User: The target is a putative thioesterase from Leptospira, with the sequence: MSKPSKYKHKFIQQVVWGEMDAFGHVNNVTYVRYFESARADYFTKEGLWDSPLKPVKAGPVLTHLDMDYRKQVVFPATLEITLEVDTISSRAFSVICSMWNEENECVLTGNASFVWFDFEIQKPSALPGLFKTKFGNTNLV

The starting minibinder is: SRLISAAAYPAIVRGGPRNVEIEFRRLDDGRDFFRLEIFDRDGERLLTSTARGFLNDPRGIAAAFLN

Predicted starting complex, target first:
């Protein structure tokens, strides 16, 4: 097993009091939302999709999510969420993630896989050229 | 229903009634394991979600993807 690593894109997430569950720590489902927020920030800053205020004709559809909950988090806390595109193919890509507490301990690692989907024809389609240009030589298989 | 998602996020963009399979078990190292699989009515897998660690509310994880 390899040790968790930090990735290039960084996103700061504040843990809020209302996110504590009945067990006294951040609910497991809340980390899924944190990962999604960090991905949205990443892809927005990289120009990989249009504004959420416009209709979308195509986009990523989640097909696989894997999460390793390594350490519990309680309010108050700030998490550094790091991520990057891990793999890319003609129609699909994945994003890897690690989340770190203020003591610089890894609290979560995750991986999400997506298929690019054309919503007008309801079928998978090729990743946009911009996506391939930015990540096309990193982890091609 | 709704997942924790951006606009293009979840299997629900495919629509239709679904079958759901859930597995929850203890791992050899004492941590918990959770897997959720969602299929369309034709048996095609739409989404797989896995988690491991101390999972106090596996039903909550499933609800995030089903609602």
């Amino acid at each position: 097993m390899s040790k968790p690593s930090k990735y290039k894109h960084k996103f700061i997430q504040q843990v809020v009091w209302g996110e504590m569950d009945a067990f006294g720590h951040v609910n497991n489902v809340t980390y899924v939302r944190y990962f999604e927020s960090a991905r949205a920030d990443y892809f927005t800053k990289e120009g990989l999709w249009d504004s959420p205020l416009k209709p979308v004709k195509a986009g990523p559809v989640l097909t696989h999510l894997d999460m390793d909950y390594r350490k519990q988090v309680v309010f108050p806390a700030t998490l550094e969420i790091t991520l990057e595109v891990d793999t890319i193919s003609s129609r699909a890509f994945s994003v890897i993630c690690s989340m770190w507490n203020e003591e610089n301990e890894c609290v979560l690692t995750g991986n999400a896989s997506f298929v690019w989907f054309d919503f007008e024809i309801q079928k998978p389609s090729a990743l946009p050229g911009l996506f391939k240009t930015k990540f096309g030589n990193t982890n091609l298989v | 229903s709704r997942l924790i998602s951006a606009a293009a996020y979840p299997a629900i963009v495919r629509g239709g009634p679904r079958n759901v399979e859930i597995e929850f078990r203890r791992l050899d190292d004492g941590r918990d394991f959770f897997r959720l699989e969602i299929f369309d009515r034709d048996g095609e897998r739409l989404l797989t979600s896995t988690a491991r660690g101390f999972l106090n509310d596996p039903r909550g994880i499933a609800a995030a993807f089903l609602n």

Advisor: Every structure and outcome here is a prediction, and nothing rests on a binding measurement.

User: What does S49V do in the first round?

Advisor: S49V is expected to make a much stronger binder and becomes the current lead. Ser49, on the binder's fourth strand, only grazes the target's Leu65, whereas valine settles against it. A nonpolar side chain that also favors strand geometry probably suits this spot. Elsewhere, the binder's Ser5 and Asn56 gain hydrogen bonds to target Glu36 and Asn28, respectively, and its Ile12 meets target Phe117, although Asn56 leaves target Phe23.

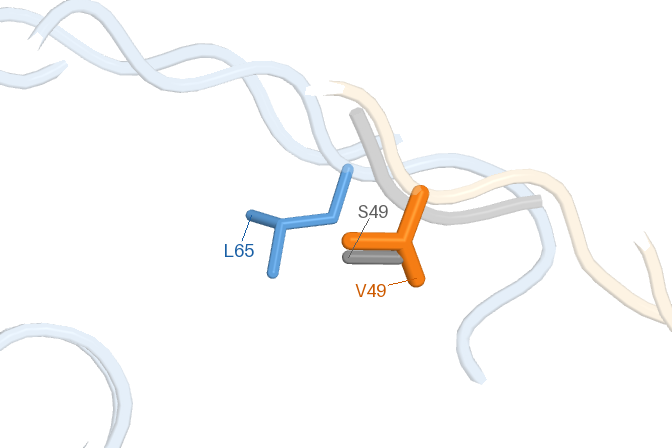
S49V beside target Leu65, with the old side chain in gray, the new one in orange and the target in blue. Throughout, dashed lines are the polar contacts of just the one model drawn; only those that persist from model to model count as bonds in the text.

User: What about A8P?

Advisor: With A8P, a weaker binder is expected, so Ala8 stays. Neither residue holds a lasting contact with the target from this first-strand position, but the binder shifts and loses contacts with target Glu36, Phe117 and Asn27. Proline restricts the backbone and lacks an amide hydrogen, so it may distort the strand.

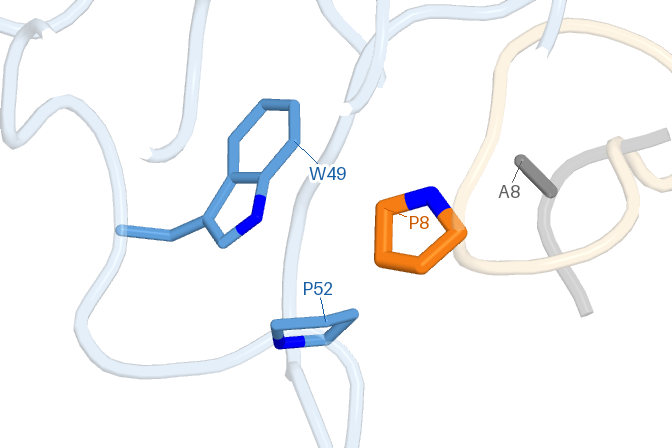
A8P with target Trp49 and Pro52, the old binder overlaid on the new pose.

User: How does D57N compare?

Advisor: D57N is predicted to bind about as well as the current lead and is not kept. In this binder loop, either residue rests against target Asn27, hydrogen-bonds to it and makes a backbone hydrogen bond to target Asn28. The negative charge therefore seems dispensable.

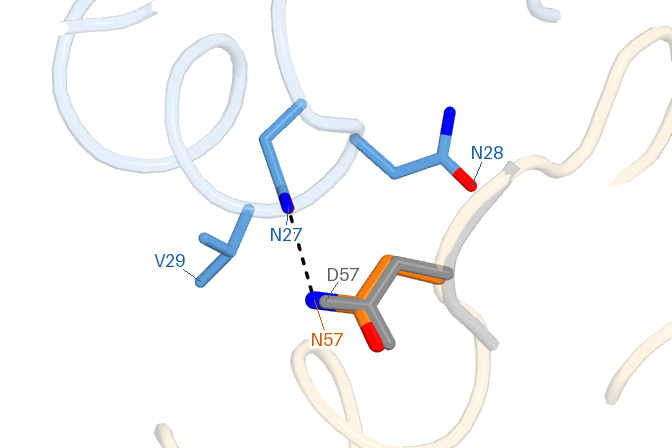
D57N with target Asn27, Asn28 and Val29.

User: And I12F?

Advisor: Expected binding is essentially unchanged by I12F, and Ile12 remains. From the binder's first strand, both side chains lie against target Val61 and Phe117. The aromatic ring finds no new partner, which may be why the extra bulk adds nothing.

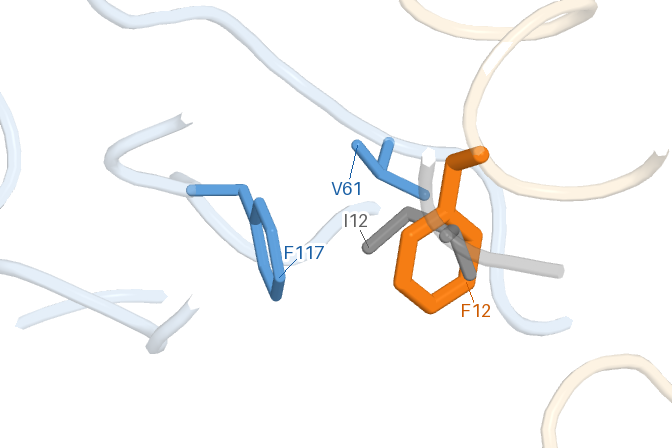
I12F with target Val61 and Phe117.

User: What happens with F54Y?

Advisor: F54Y should give a binder of similar predicted strength, so the current lead stands. Like phenylalanine, tyrosine in this loop shares a backbone hydrogen bond with target Tyr69 and leans on target Arg70. It adds a backbone hydrogen bond to target Asn28, while the binder's contacts with target Glu36 and Phe117 drop away.

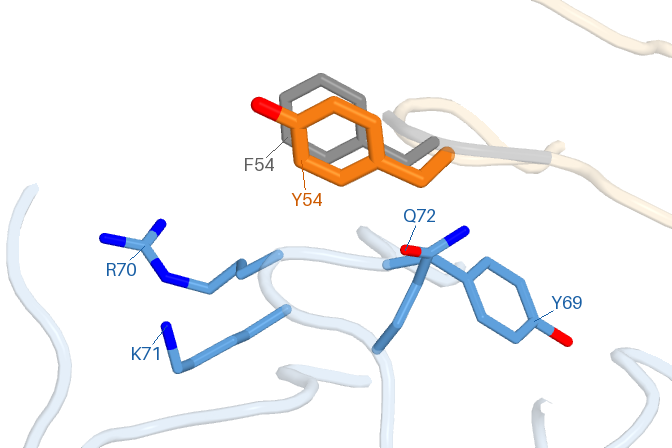
F54Y with target Tyr69, Arg70, Lys71 and Gln72.

User: What does G53S do next door?

Advisor: G53S is expected to yield a far weaker binder, and glycine is retained. The binder's Gly53 only brushes target Asp68 and Tyr69. Serine presses against that tyrosine, the binder moves, and its Arg52 no longer rests on target Asp68. The loop may lack room for a side chain here, or need a backbone shape that glycine adopts most easily.

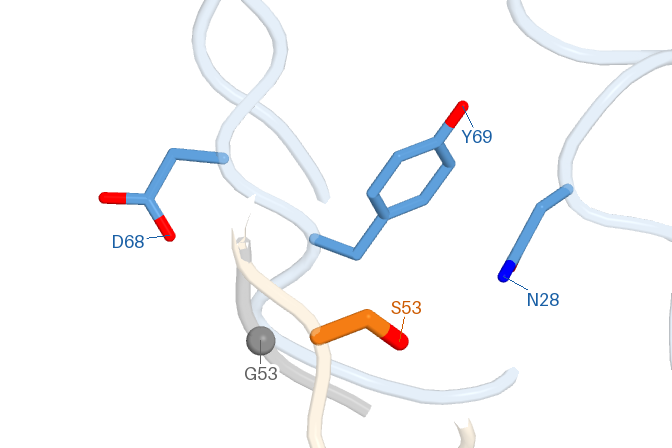
G53S with target Asn28, Asp68 and Tyr69.

User: How does F54E fare?

Advisor: A stronger binder is expected from F54E, making S49V+F54E the current lead. Glutamate gives up phenylalanine's contacts with target Tyr69 and Arg70 and forms a backbone hydrogen bond to target Gln72. A negative charge may suit the neighborhood of the target's Arg70 and Lys71, though no salt bridge appears. Binder Ile12 also loses touch with target Phe117, so that contact seems unnecessary.

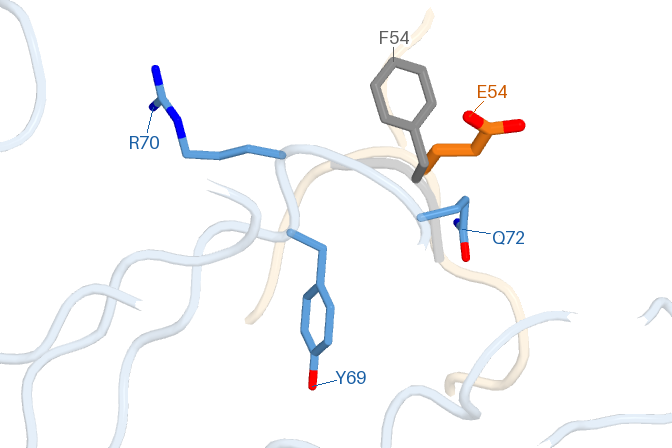
F54E with target Tyr69, Arg70 and Gln72.

User: What comes of R2E?

Advisor: R2E leaves predicted binding about where it was and is set aside. Arg2, on the binder's first strand, has only a glancing contact with target Glu36, and glutamate has no persistent partner. The position is probably too peripheral for a charge reversal to matter.

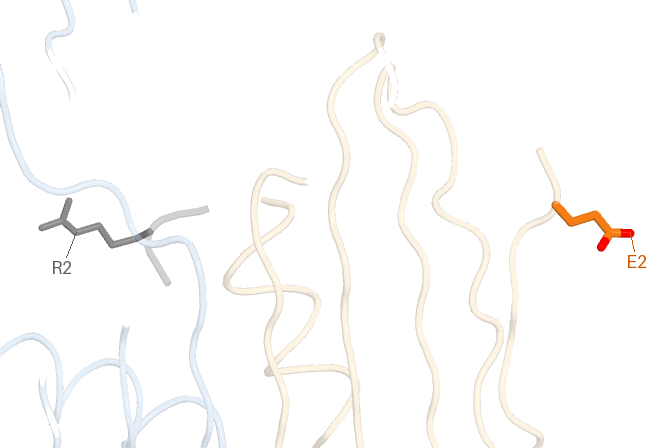
R2E, with the old binder overlaid on the new pose and no target residue near enough to draw.

User: And the mutation L47D?

Advisor: The L47D variant is expected to be a much weaker binder and is dropped. Leu47, on the binder's fourth strand, nestles against target Leu62 and Thr63. With aspartate, the binder cannot be placed reliably, so there are no new contacts to compare. The likely cost is replacing a hydrophobic contact with a charge that prefers water.

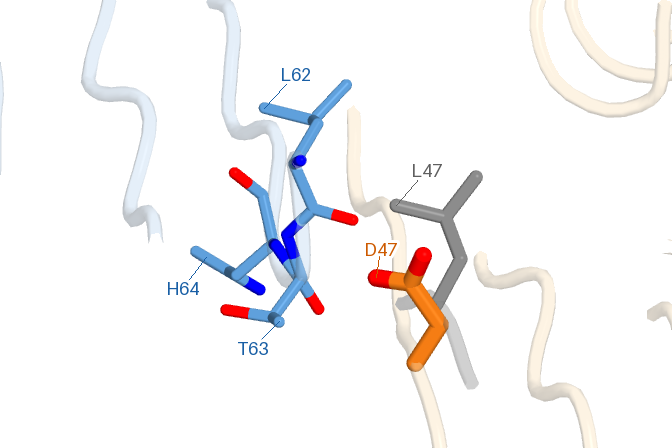
L47D with target Leu62, Thr63 and His64.

User: What does the T50L round show?

Advisor: T50L is expected to be neither a stronger nor a weaker binder, so Thr50 stays. This fourth-strand position keeps its backbone hydrogen bonds with target Leu65 and Met67. Threonine's hydrogen bond to target Asp66 gives way to simple contact, suggesting that the backbone pairing matters more than the hydroxyl.

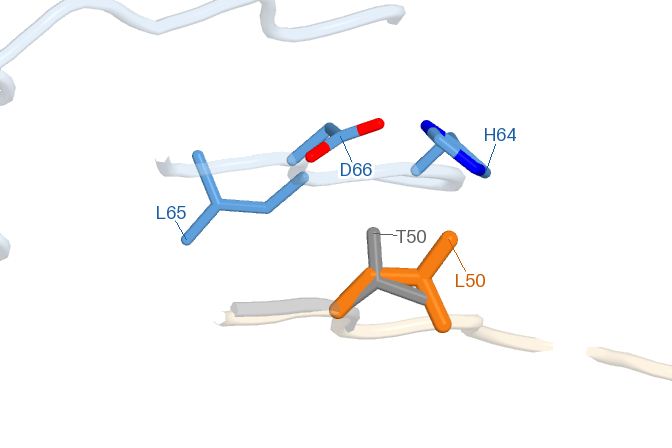
T50L with target His64, Leu65 and Asp66.

User: How about R52Y?

Advisor: R52Y makes for a weaker binder in the predictions and is not carried forward. Arg52, on the binder's fourth strand, forms a salt bridge with target Asp66 and lies along target Asp68. Tyrosine loses both while keeping the backbone bonds to target Met67 and Tyr69. This acidic patch appears to favor a positive side chain, and a new backbone bond between binder Glu54 and target Tyr69 does not make up the difference.

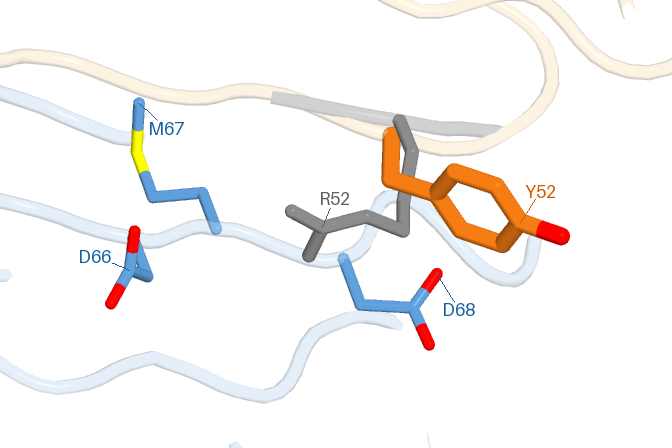
R52Y with target Asp66, Met67 and Asp68.

User: What is the effect of G16R?

Advisor: G16R is expected to produce a stronger binder, so the current lead becomes S49V+F54E+G16R. Gly16, on the binder's second strand, has no stable contact with the target, and arginine only just reaches target Gln122. So light a touch does not explain the gain. Replacing a flexible glycine might steady the strand.

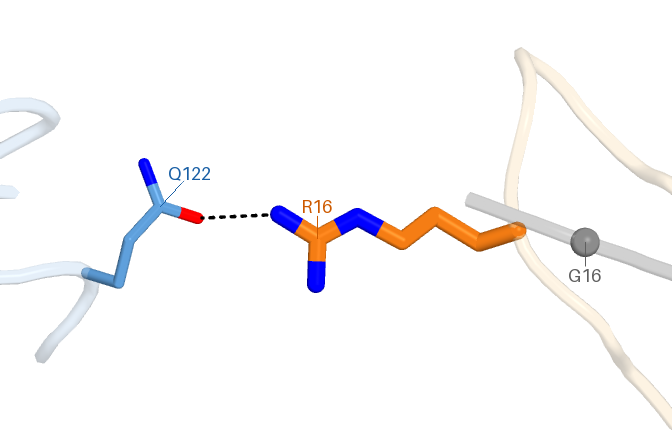
G16R with target Gln122.

User: Where does T50N land?

Advisor: T50N is expected to match the current lead, which stays as it is. Asparagine preserves the backbone pairing with target Leu65 and Met67, and touches target Asp66 without threonine's hydrogen bond. As with leucine, losing that bond has little apparent cost.

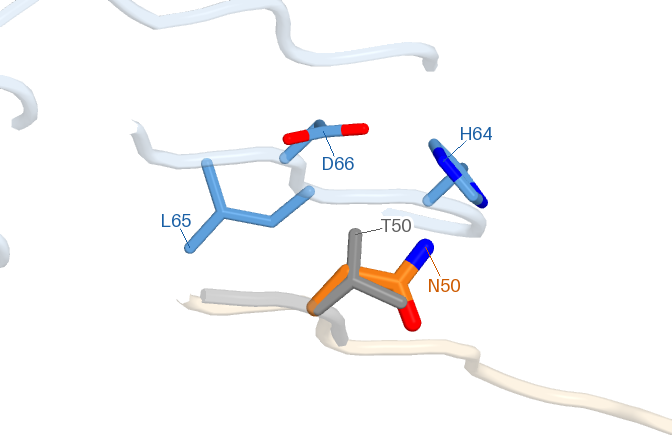
T50N with target His64, Leu65 and Asp66.

User: What about V49E?

Advisor: A far weaker binder is expected with V49E, so Val49 is kept. Valine sits against target Leu65, while the glutamate variant has no dependable modelled arrangement on the target. Burying a charge beside that leucine is probably costly, which fits nonpolar valine also outperforming serine here.

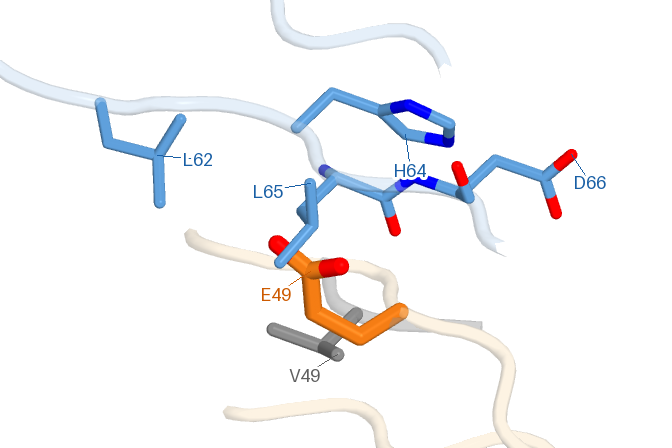
V49E overlaid on the earlier design's pose, with target Leu62, His64, Leu65 and Asp66.

User: How does L55W turn out?

Advisor: L55W is expected to be a weaker binder and is passed over. Leu55, in the binder's loop, fits against target Asn28 and Tyr69, but tryptophan merely skims Asn28. Its neighbors lose hydrogen bonds too: binder Glu54 to target Gln72, and binder Asn56 to target Val26 and Asn28. Although binder Arg31 gains a hydrogen bond to the backbone of target Tyr69, the large ring seems to unseat the loop.

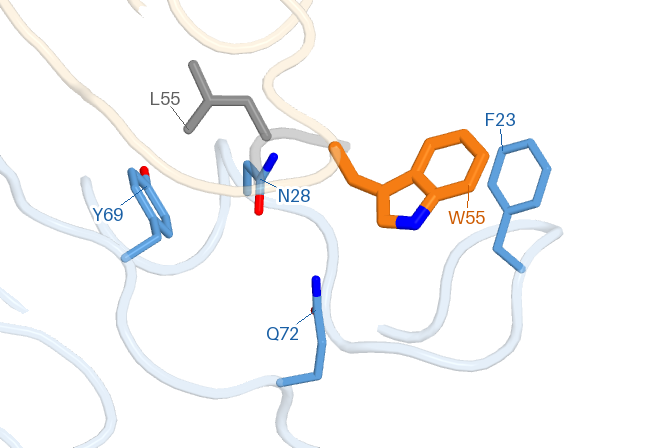
L55W with target Phe23, Asn28, Tyr69 and Gln72.

User: And T50S?

Advisor: Predicted binding holds steady with T50S, and the current lead keeps threonine. Serine retains both the backbone bonds with target Leu65 and Met67 and the hydrogen bond to target Asp66. Threonine's methyl group appears to contribute little.

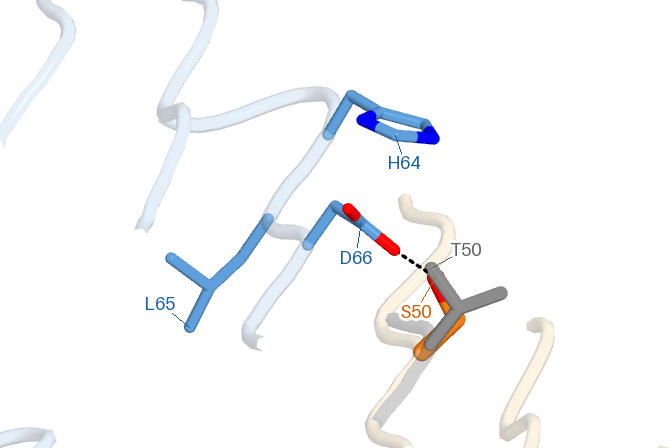
T50S with target His64, Leu65 and Asp66.

User: What does E54D change?

Advisor: E54D is expected to be a comparable binder, so Glu54 remains. Aspartate makes the same backbone hydrogen bond to target Gln72, and binder Asn56 adds a hydrogen bond to target Asp21 without a clear benefit. Either acid seems to suit this position, regardless of length.

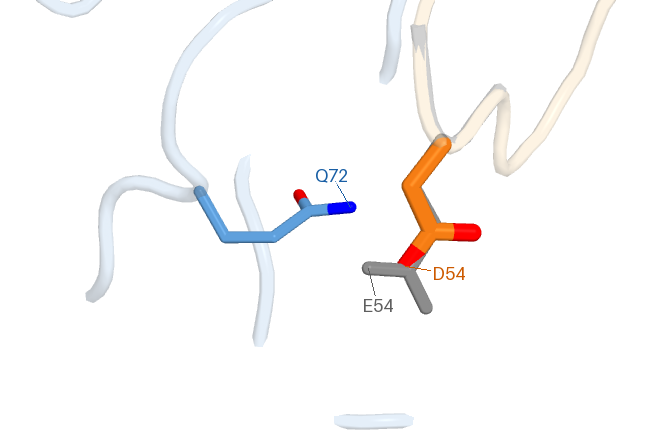
E54D with target Gln72.

User: What happens with L47Y?

Advisor: The expectation for L47Y is a weaker binder, so Leu47 stays. Tyrosine maintains leucine's contact with target Thr63 but loses the one with target Leu62. Taken with the aspartate result, this suggests that a moderately sized aliphatic side chain fits better than a ring or a charge.

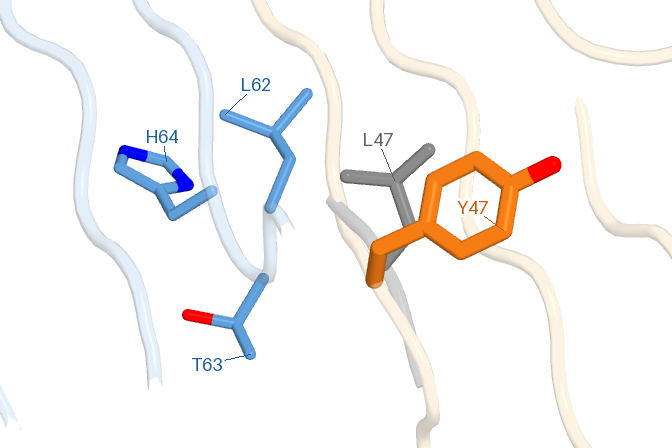
L47Y with target Leu62, Thr63 and His64.

User: Which design is best overall?

Advisor: It is S49V+F54E+G16R, which is expected to be a much stronger binder than the starting design and has a confidently predicted interface. Its sequence is: SRLISAAAYPAIVRGRPRNVEIEFRRLDDGRDFFRLEIFDRDGERLLTVTARGELNDPRGIAAAFLN

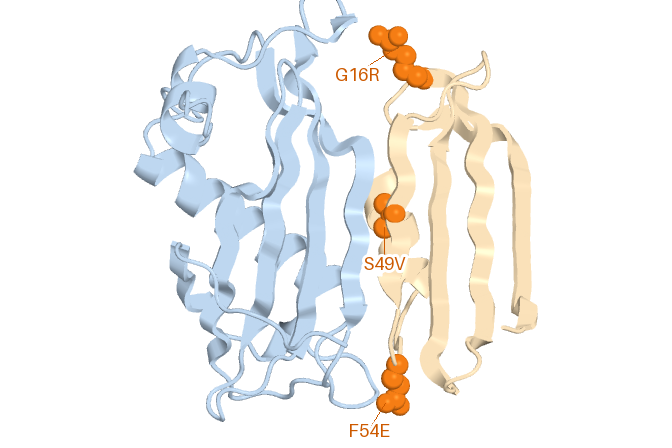
The whole final complex, with the target in pale blue, the binder in pale orange and the side chains from S49V+F54E+G16R as orange spheres.

User: What does this target want from a binder?

Advisor: The predictions favor a strand that pairs with the target's backbone from Thr63 to Tyr69, here through binder Thr48, Thr50 and Arg52. Beside the target's Leu62 and Leu65, they favor aliphatic side chains at binder positions 47 and 49, with Phe65 from the binder's helix covering the same patch. The target's Asp66 and Asp68 are met by positive charges, binder Arg52 and Arg31, although Arg31 and Phe65 are untested by mutation.

In the binder's following loop, the preferred residues are glycine at 53, an acid at 54 and leucine at 55, with Asn56 and Asp57 hydrogen-bonding around target Asn27 and Asn28. Arginine is favored over glycine at binder position 16, for unclear reasons, while positions 2, 12, 50 and 57 tolerate the substitutions tried.

The predictions argue most strongly against an acid at binder position 47 or 49 and serine at 53. They also disfavor proline at 8 and bulky aromatic replacements for the binder's Leu47, Arg52 and Leu55.